# Mutating a minibinder against RimI

Our target is the ribosomal protein S18 acetylase RimI from Micromonosporaceae, possibly just one domain of it.

Target sequence: MVDVRLEPMTEDEYKPWREAVEVQYAESIAASGRSAEDAARQSAEAYAQLLPDESATPGHHFWYAYDSDRQDGDRQESDRQDGDGRDGDGQEGDRQDRDDHRGGDRRVGFLWVKVTDNAAFIYNIAVEPDVRRSGYGRAIMLAAERWCRDNALTRIGLHVFAHNTGARALYEQLGFLETGRNLAKNL

Starting minibinder, 67 residues: QSYYELIYDLVQELLEESGGDVMKVYNQFMDLIKELAKEDEELAKELKKAVSEIFIAWVNASSNLDD

This is the structural model for those sequences.
Amino acid sequence: MVDVRLEPMTEDEYKPWREAVEVQYAESIAASGRSAEDAARQSAEAYAQLLPDESATPGHHFWYAYDSDRQDGDRQESDRQDGDGRDGDGQEGDRQDRDDHRGGDRRVGFLWVKVTDNAAFIYNIAVEPDVRRSGYGRAIMLAAERWCRDNALTRIGLHVFAHNTGARALYEQLGFLETGRNLAKNL
Amino acid sequence: QSYYELIYDLVQELLEESGGDVMKVYNQFMDLIKELAKEDEELAKELKKAVSEIFIAWVNASSNLDD
């Protein structure tokens, strides 16, 4: 239903994002029994090791996702492209490109992929909290698949835990096959 | 034969024993690696790298899509 556009993160966008995911990981470590200082140090070391060149780390790709269907059948684009100049939009001096929008499109999530050889692996995918349950998660997954095909990648994968039946159902609907990496044994 | 695959298998077993507490298993591995570093610093470094890569991806997967 909805559609998204993936835009590579700029360095100015990557830095605050990178700090935020490091903090979130540290919070997970701390919740499991570490002090906040130890958790922050461990998270910083893990991310420095994983992303030694930050956004330029080979094989790693980072995007923000934007809603490309922003008005349920975007009639305004055809009106604007008629070459009328700027009559009708009295706010031409407003800076709409400095927040979580790009060209009027709302930022709805992000995607982090690592590519090795001909395969992609999703390290993180998220939908912004205020637009969850609107189909954007599926739309970002489909955009990731399109990107992979456009870059001649032949496989896309991710981790999923056995107890997360909702996510597993979504991924099965998208054509993912579970490999042997998600095994569990009841005793 | 890689340390990634070995660590992955051990993580799965520990997750079943811990009731699926991903970060508790992470901390157990990091403590074991810290002790290993006293005997074999280069091996400990390689194992820490594999553990960090696995667990960052898994923590992200546990807080996956809402849809």
């Amino acid at each position: 239903m909805v559609d998204v556009r993936l835009e590579p993160m700029t360095e100015d966008e990557y830095k605050p994002w990178r700090e935020a995911v490091e903090v979130q990981y540290a919070e997970s470590i701390a919740a499991s029994g570490r002090s906040a200082e130890d958790a922050a140090r461990q998270s910083a070391e893990a991310y420095a090791q994983l992303l030694p060149d930050e956004s330029a780390t080979p094989g790693h790709h980072f995007w923000y996702a934007y809603d490309s269907d922003r008005q349920d059948g975007d009639r305004q684009e055809s009106d604007r492209q008629d070459g009328d100049g700027r009559d009708g939009d009295g706010q031409e001096g407003d800076r709409q490109d400095r927040d979580d929008h790009r060209g009027g499109d709302r930022r709805v999530g992000f995607l982090w992929v690592k590519v090795t050889d001909n395969a992609a692996f999703i390290y993180n995918i998220a939908v912004e909290p205020d637009v969850r349950r609107s189909g954007y998660g599926r739309a970002i997954m489909l955009a990731a698949e399109r990107w992979c095909r456009d870059n001649a990648l032949t496989r896309i994968g991710l981790h999923v835990f056995a107890h997360n039946t909702g996510a597993r159902a979504l991924y099965e609907q998208l054509g993912f096959l579970e490999t042997g990496r998600n095994l569990a044994k009841n005793l | 034969q890689s340390y990634y695959e070995l660590i992955y298998d051990l993580v799965q077993e520990l997750l079943e024993e811990s009731g699926g507490d991903v970060m508790k298993v992470y901390n157990q591995f990091m403590d074991l690696i810290k002790e290993l570093a006293k005997e074999d610093e280069e091996l400990a470094k390689e194992l820490k790298k594999a553990v960090s890569e696995i667990f960052i991806a898994w923590v992200n997967a546990s807080s996956n899509l809402d849809d």

Every structure and outcome here comes from computation, not from experiment.

1. We begin with Ile56→His in the binder's third helix, where isoleucine nestles among the target's Tyr25, Ala46, Tyr47, Leu50 and Trp112. Predicted verdict: a large loss. The mutant cannot be placed reliably on the target, so we have no new contacts to read. A polar imidazole ring probably suits this aromatic and aliphatic pocket poorly. The starting design remains our parent sequence.

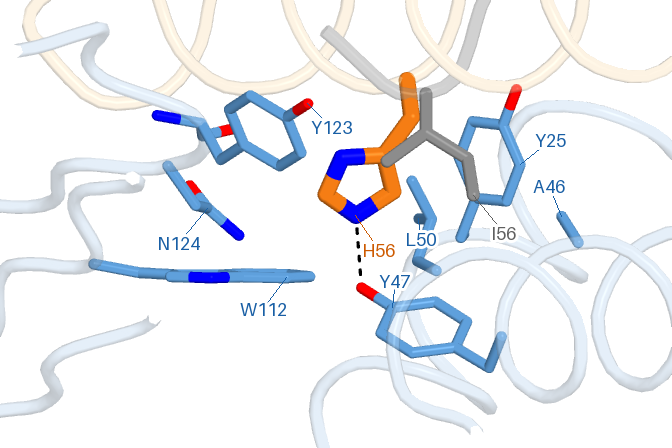
Ile56→His, with the old side chain in gray, the new one in orange and target residues, including Tyr25, Tyr47 and Trp112, in blue. Each close-up shows one of several predicted models, with close polar atoms joined by dashes; the text follows the consensus of the predictions, so the two can differ.

2. Next is Tyr8→Ile in the first helix, where tyrosine just grazes target Asn182. The computed outcome is no real change in binding. Isoleucine brushes target His159 and Asn182, and binder Leu15 now meets target Phe161. We seem to have traded one marginal contact for another, and tyrosine stays.

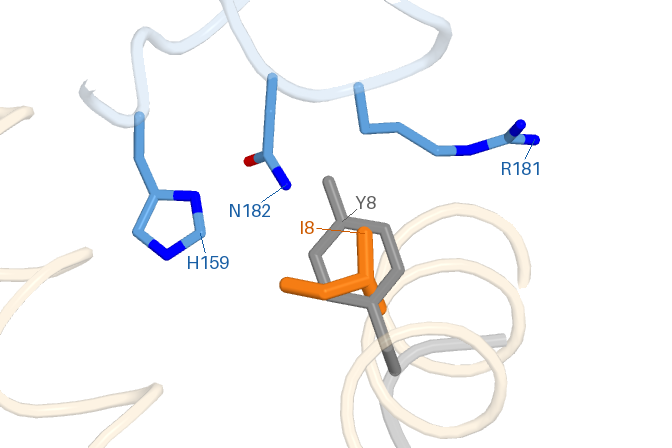
Tyr8→Ile beside target His159, Arg181 and Asn182.

3. Ile56→Leu replaces the isoleucine lying against target Tyr25, Ala46, Tyr47, Leu50 and Trp112 with its isomer. This variant is predicted to engage the target less strongly than the parent sequence does. Leucine keeps most of those neighbors, and its backbone hydrogen-bonds to Tyr25, but it loses Ala46. Binder Asn60 and Ser62 also lose packing. Since both side chains are hydrophobic, the pocket probably discriminates by shape. We keep isoleucine.

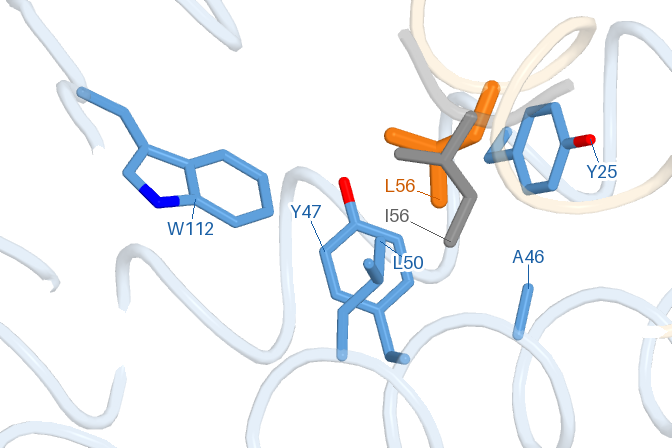
Ile56→Leu among target Tyr25, Ala46, Tyr47, Leu50 and Trp112.

4. Ala61→Val enlarges a third-helix residue that rests on target His159. With this mutation, the binder is expected to bind about as strongly as before. Valine touches target Tyr171 instead, and binder Asn64 reaches target Ala126. The extra bulk appears to shift contacts without improving the fit, so alanine stays.

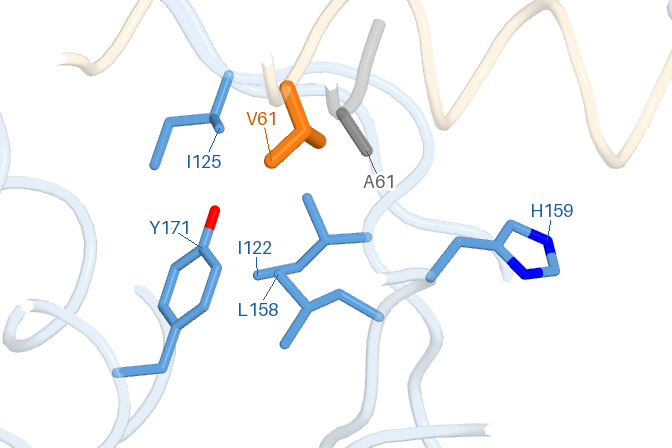
Ala61→Val near target Ile125, His159 and Tyr171.

5. Now take Asn27→Glu in the second helix. The asparagine hydrogen-bonds to target Ser32 and Arg34 and also lies against that arginine. The prediction makes this mutation a likely setback, and no dependable binding arrangement emerges. We might have expected a salt bridge to Arg34, but a nearby opposite charge guarantees nothing. Losing the amide's hydrogen-bond donor may matter, though we have no contacts to confirm it. Asparagine stays.

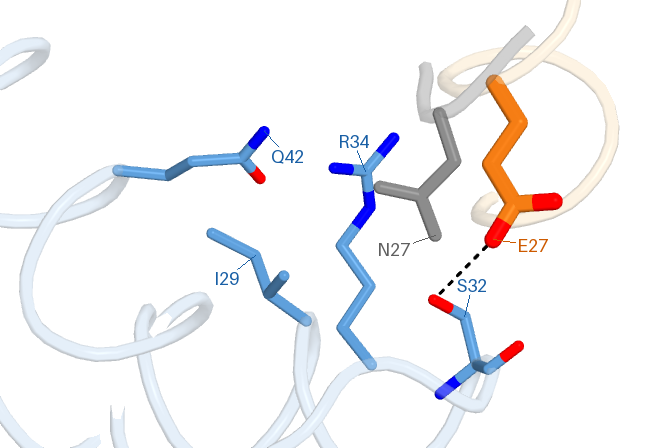
Asn27→Glu with target Ile29, Ser32, Arg34 and Gln42.

6. Next door, Tyr26→Leu removes a ring that leans on target Ile29. Computed verdict: neutral. Leucine only skims target Tyr25, Ile29 and Gln42, while binder Ser52 and Glu53 gain hydrogen bonds to target Gln49 and Tyr123, respectively. Those gains may offset the lighter packing. The parent sequence is unchanged.

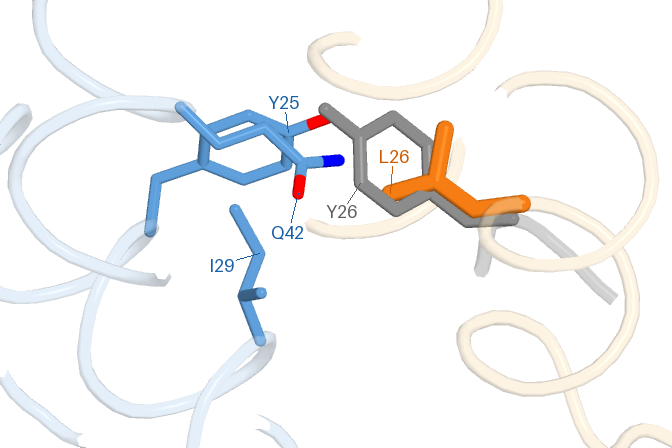
Tyr26→Leu facing target Tyr25, Ile29 and Gln42.

7. Glu16→Gln neutralizes a first-helix residue that has no consistent partner on the target. The predicted outcome is essentially unchanged binding. Glutamine finds no partner either, which suggests that the charge contributes little in this arrangement. We retain glutamate.

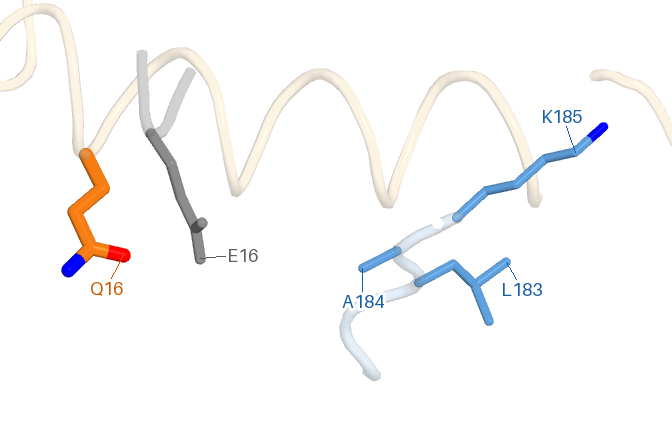
Glu16→Gln with target Leu183, Ala184 and Lys185.

8. Met23→Ala shortens a second-helix side chain that lies across target Ser28, Ile29 and Ser32. The modelled variant engages the target more strongly than the parent sequence does. Alanine sits against target Ile29 and Ala31, and its backbone hydrogen-bonds to that of Ser28. Binder Tyr26 now reaches target Gln42, and binder Phe55 meets target Tyr25, although binder Asn27 gives up some hydrogen bonding. The smaller residue plausibly lets the helix settle closer. This design becomes the parent sequence.

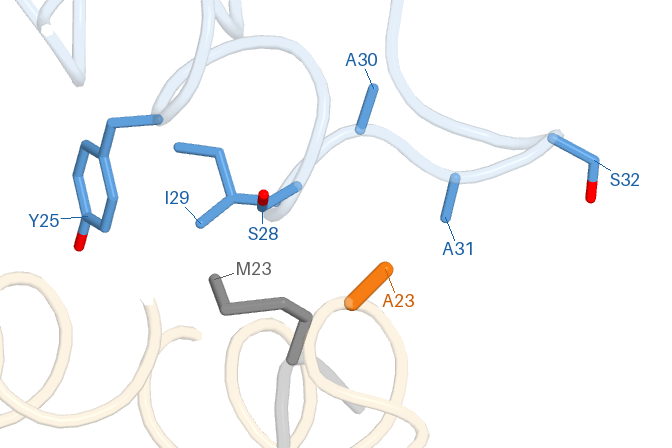
Met23→Ala against target Ser28, Ile29, Ala31 and Ser32.

9. In the binder's terminal loop, Asp66→Gly removes a side chain that forms a salt bridge with target Arg132. So mutated, the binder is predicted to hold on about as well. Glycine makes only glancing contact with target Asn164, Gly166 and Ala167. A salt bridge on a presumably mobile tail may be worth little. We do not carry the mutation forward.

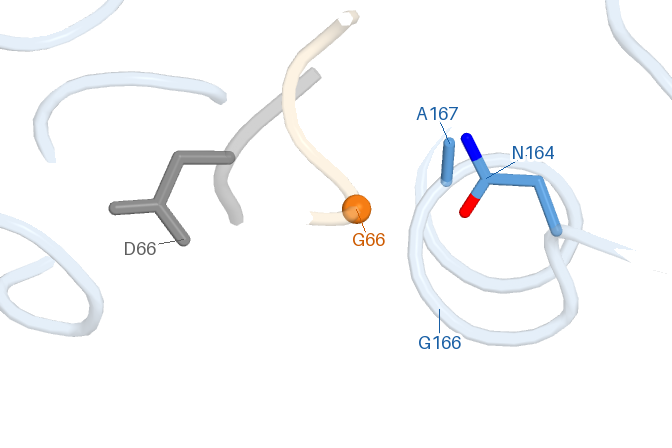
Asp66→Gly near target Asn164, Gly166 and Ala167, with the old binder superimposed on the new pose.

10. Phe55→His changes the third-helix ring that rests against target Tyr25. By prediction, this is likely a step backward. Histidine still touches Tyr25 and even hydrogen-bonds to it, but binder Ala23 loses its backbone bond to target Ser28, and binder Tyr26 no longer packs against target Gln42. A nonpolar side chain here may better support the seating of the second helix. Phenylalanine stays.

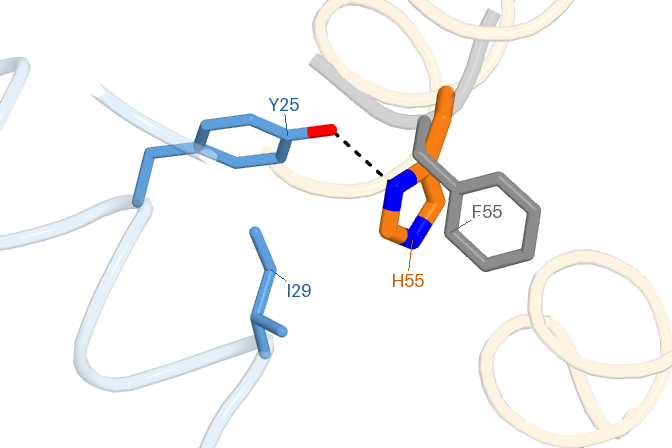
Phe55→His beside target Tyr25 and Ile29.

11. Lys49→Arg keeps the positive charge on a third-helix residue lying against target Gln49. Predicted verdict: neutral. Arginine hardly reaches Gln49, while binder Glu53 regains a salt bridge to target Lys114 and a hydrogen bond to target Tyr123. The contacts do not explain why these bring no benefit. We keep lysine.

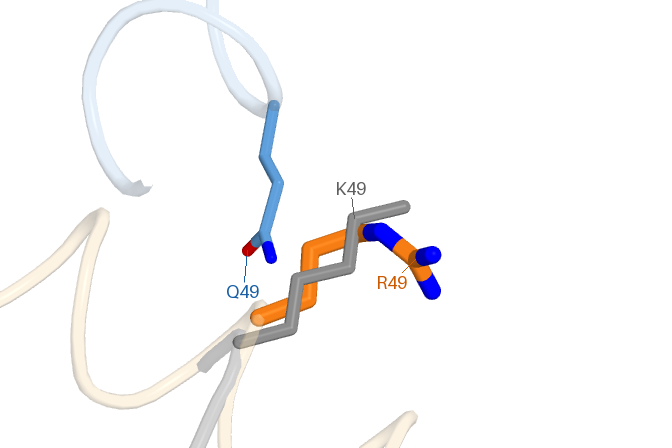
Lys49→Arg next to target Gln49.

12. Asn60→Ser trims a third-helix residue that hydrogen-bonds to target Asn124 and to the backbone of target Tyr123. The modelled outcome is no appreciable change in binding. Serine touches Asn124 but makes neither bond, while the binder's tail gains contacts with target Arg132 and Arg133. Hydrogen bonds often yield little net energy because they replace bonds to water, which may apply here. Asparagine stays.

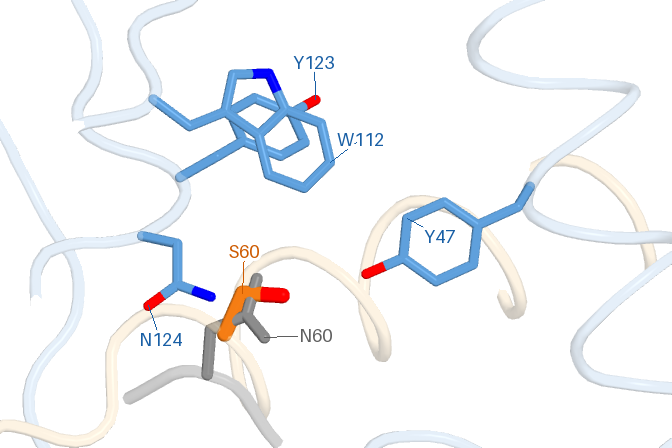
Asn60→Ser with target Tyr47, Trp112, Tyr123 and Asn124.

13. Ala57→Ile enlarges a third-helix residue that scarcely reaches target Tyr123. This variant is computed to engage the target more strongly than the parent sequence does. Isoleucine presses against target Tyr123 and His159, probably filling space that alanine leaves empty. Binder Glu53 recovers its bonds to target Lys114 and Tyr123, but it does so in design 11 without benefit, so packing is the likelier cause. Some polar contacts disappear, including the backbone bond from binder Ala23. Ile57 joins Ala23 in the parent sequence.

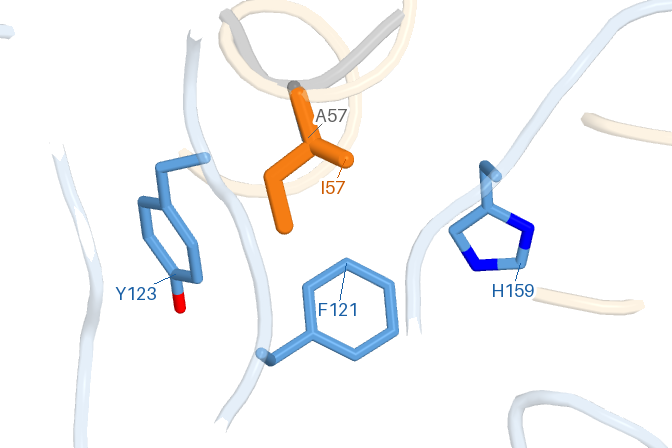
Ala57→Ile among target Phe121, Tyr123 and His159.

14. Ile56→Thr keeps a β-branched side chain where isoleucine contacts target Tyr25, Ala46, Tyr47, Leu50 and Trp112. With this mutation, the binder is expected to bind far less strongly. Threonine retains only Leu50 and Trp112. It probably underfills the pocket while putting a hydroxyl into nonpolar surroundings, so branching alone is not enough. Isoleucine stays.

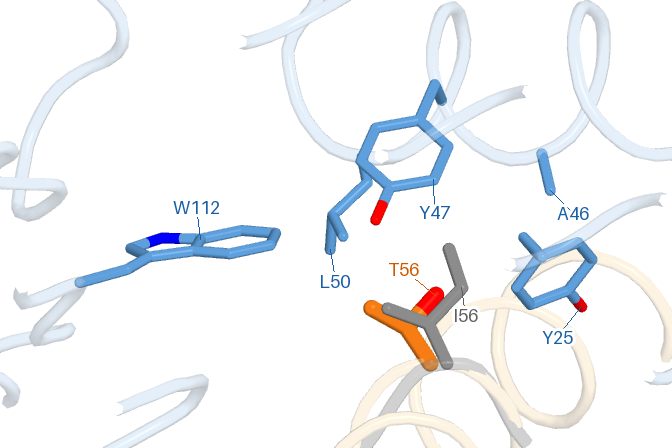
Ile56→Thr among target Tyr25, Ala46, Tyr47, Leu50 and Trp112.

15. Trp58→Ile replaces a bulky third-helix ring lying on target His159 and Phe161. The prediction makes this a likely improvement. Isoleucine keeps both partners. Meanwhile, binder Asn27 hydrogen-bonds to the backbone of target Ile29, binder Lys48 pairs with target Glu45, and binder Leu65 meets target Tyr171. Perhaps the compact side chain preserves local packing while letting the rest of the binder sit better. We add Ile58 to the parent sequence.

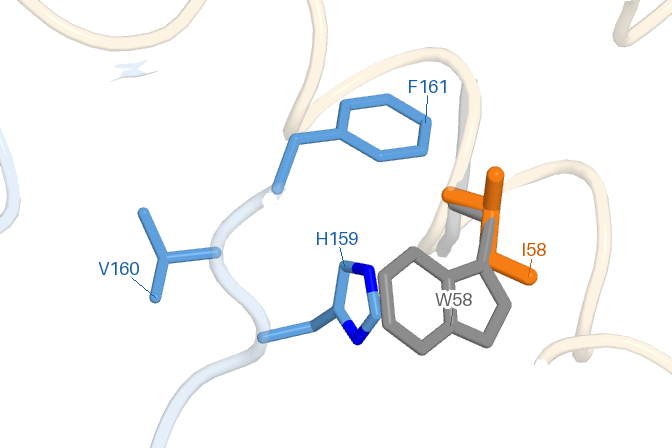
Trp58→Ile beside target His159, Val160 and Phe161.

16. Phe55→Leu swaps the ring against target Tyr25 for an aliphatic side chain. Computed verdict: neutral. Leucine holds the same contact. Binder Ala23 regains its backbone bond to target Ser28, while binder Asn27 loses its bond to target Ile29. Hydrophobic contact apparently suffices here, without an aromatic ring. The parent sequence keeps phenylalanine.

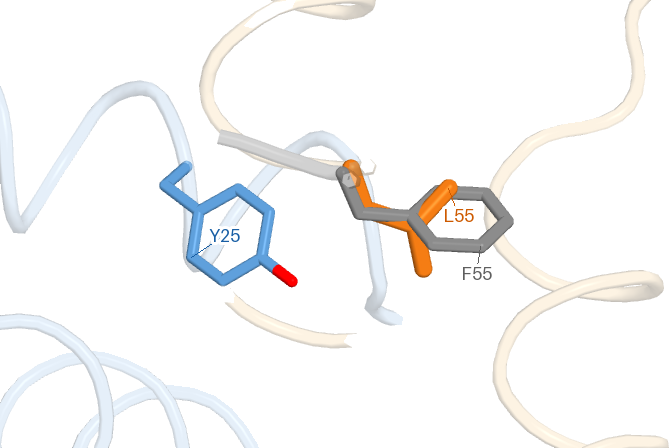
Phe55→Leu next to target Tyr25.

17. Phe55→Glu puts a charge where phenylalanine meets target Tyr25. The predicted outcome is a large loss of binding. Glutamate hydrogen-bonds to the tyrosine but no longer packs against it. Binder Ala23 loses target Ile29, and binder Gln12 and Glu16 lose target Arg181, although other contacts form. The new bond probably cannot repay the lost packing and the cost of stripping water from a carboxylate. Phenylalanine stays.

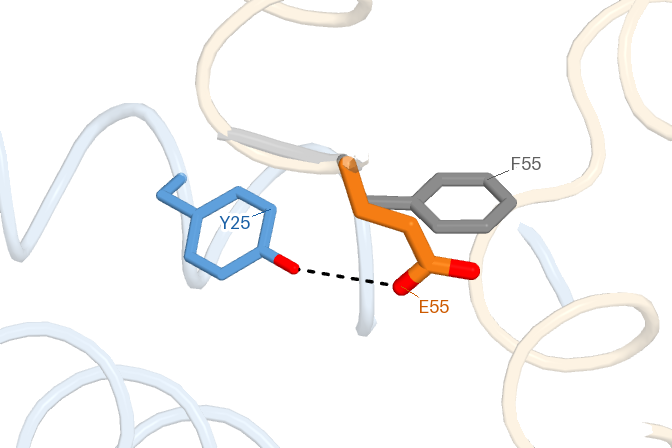
Phe55→Glu next to target Tyr25.

The best design overall carries Met23→Ala/Ala57→Ile/Trp58→Ile. It is predicted to bind far better than the starting design, and its interface is modelled with confidence.

Final sequence: QSYYELIYDLVQELLEESGGDVAKVYNQFMDLIKELAKEDEELAKELKKAVSEIFIIIVNASSNLDD

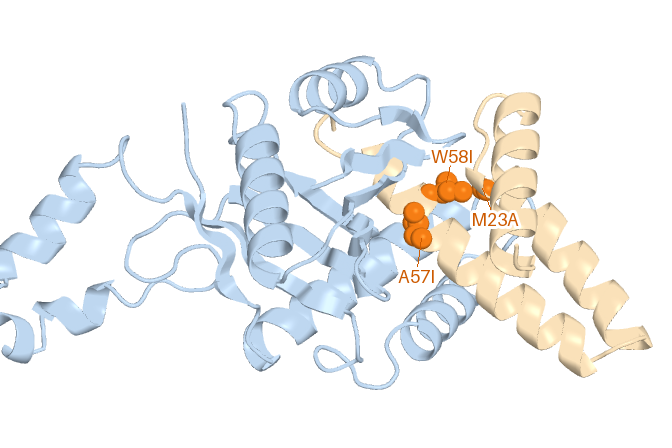
The final complex, with the target in pale blue, the binder in pale orange and the side chains from Met23→Ala/Ala57→Ile/Trp58→Ile as orange spheres.

So what does this target want? The predictions favor a closely fitted hydrophobic stretch on the binder's third helix. At its center, Ile56 occupies the pocket formed by target Tyr25, Ala46, Tyr47, Leu50 and Trp112. Position 55 favors a nonpolar side chain against target Tyr25, with phenylalanine and leucine doing about equally well. Isoleucine is preferred over alanine at 57, where it ends up against target Phe121 and Tyr123, and over tryptophan at 58, against target His159 and Phe161. The best size thus depends on the site.

On the second helix, the predictions favor a small alanine at 23, beside target Ile29 and Ala31, and asparagine over glutamate at 27, near target Arg34. Salt bridges surround this core, joining binder Glu16, Lys48 and Glu53 to target Arg181, Glu45 and Lys114, respectively, though no design isolates their value in the final complex. The substitutions tried at binder positions 8, 16, 26, 49, 60, 61 and 66 make little computed difference.

The predictions argue against reshaping Ile56, even to leucine, and against polar or charged residues at 55 and 56, even when they offer a new hydrogen bond. At those positions, they favor snug nonpolar packing.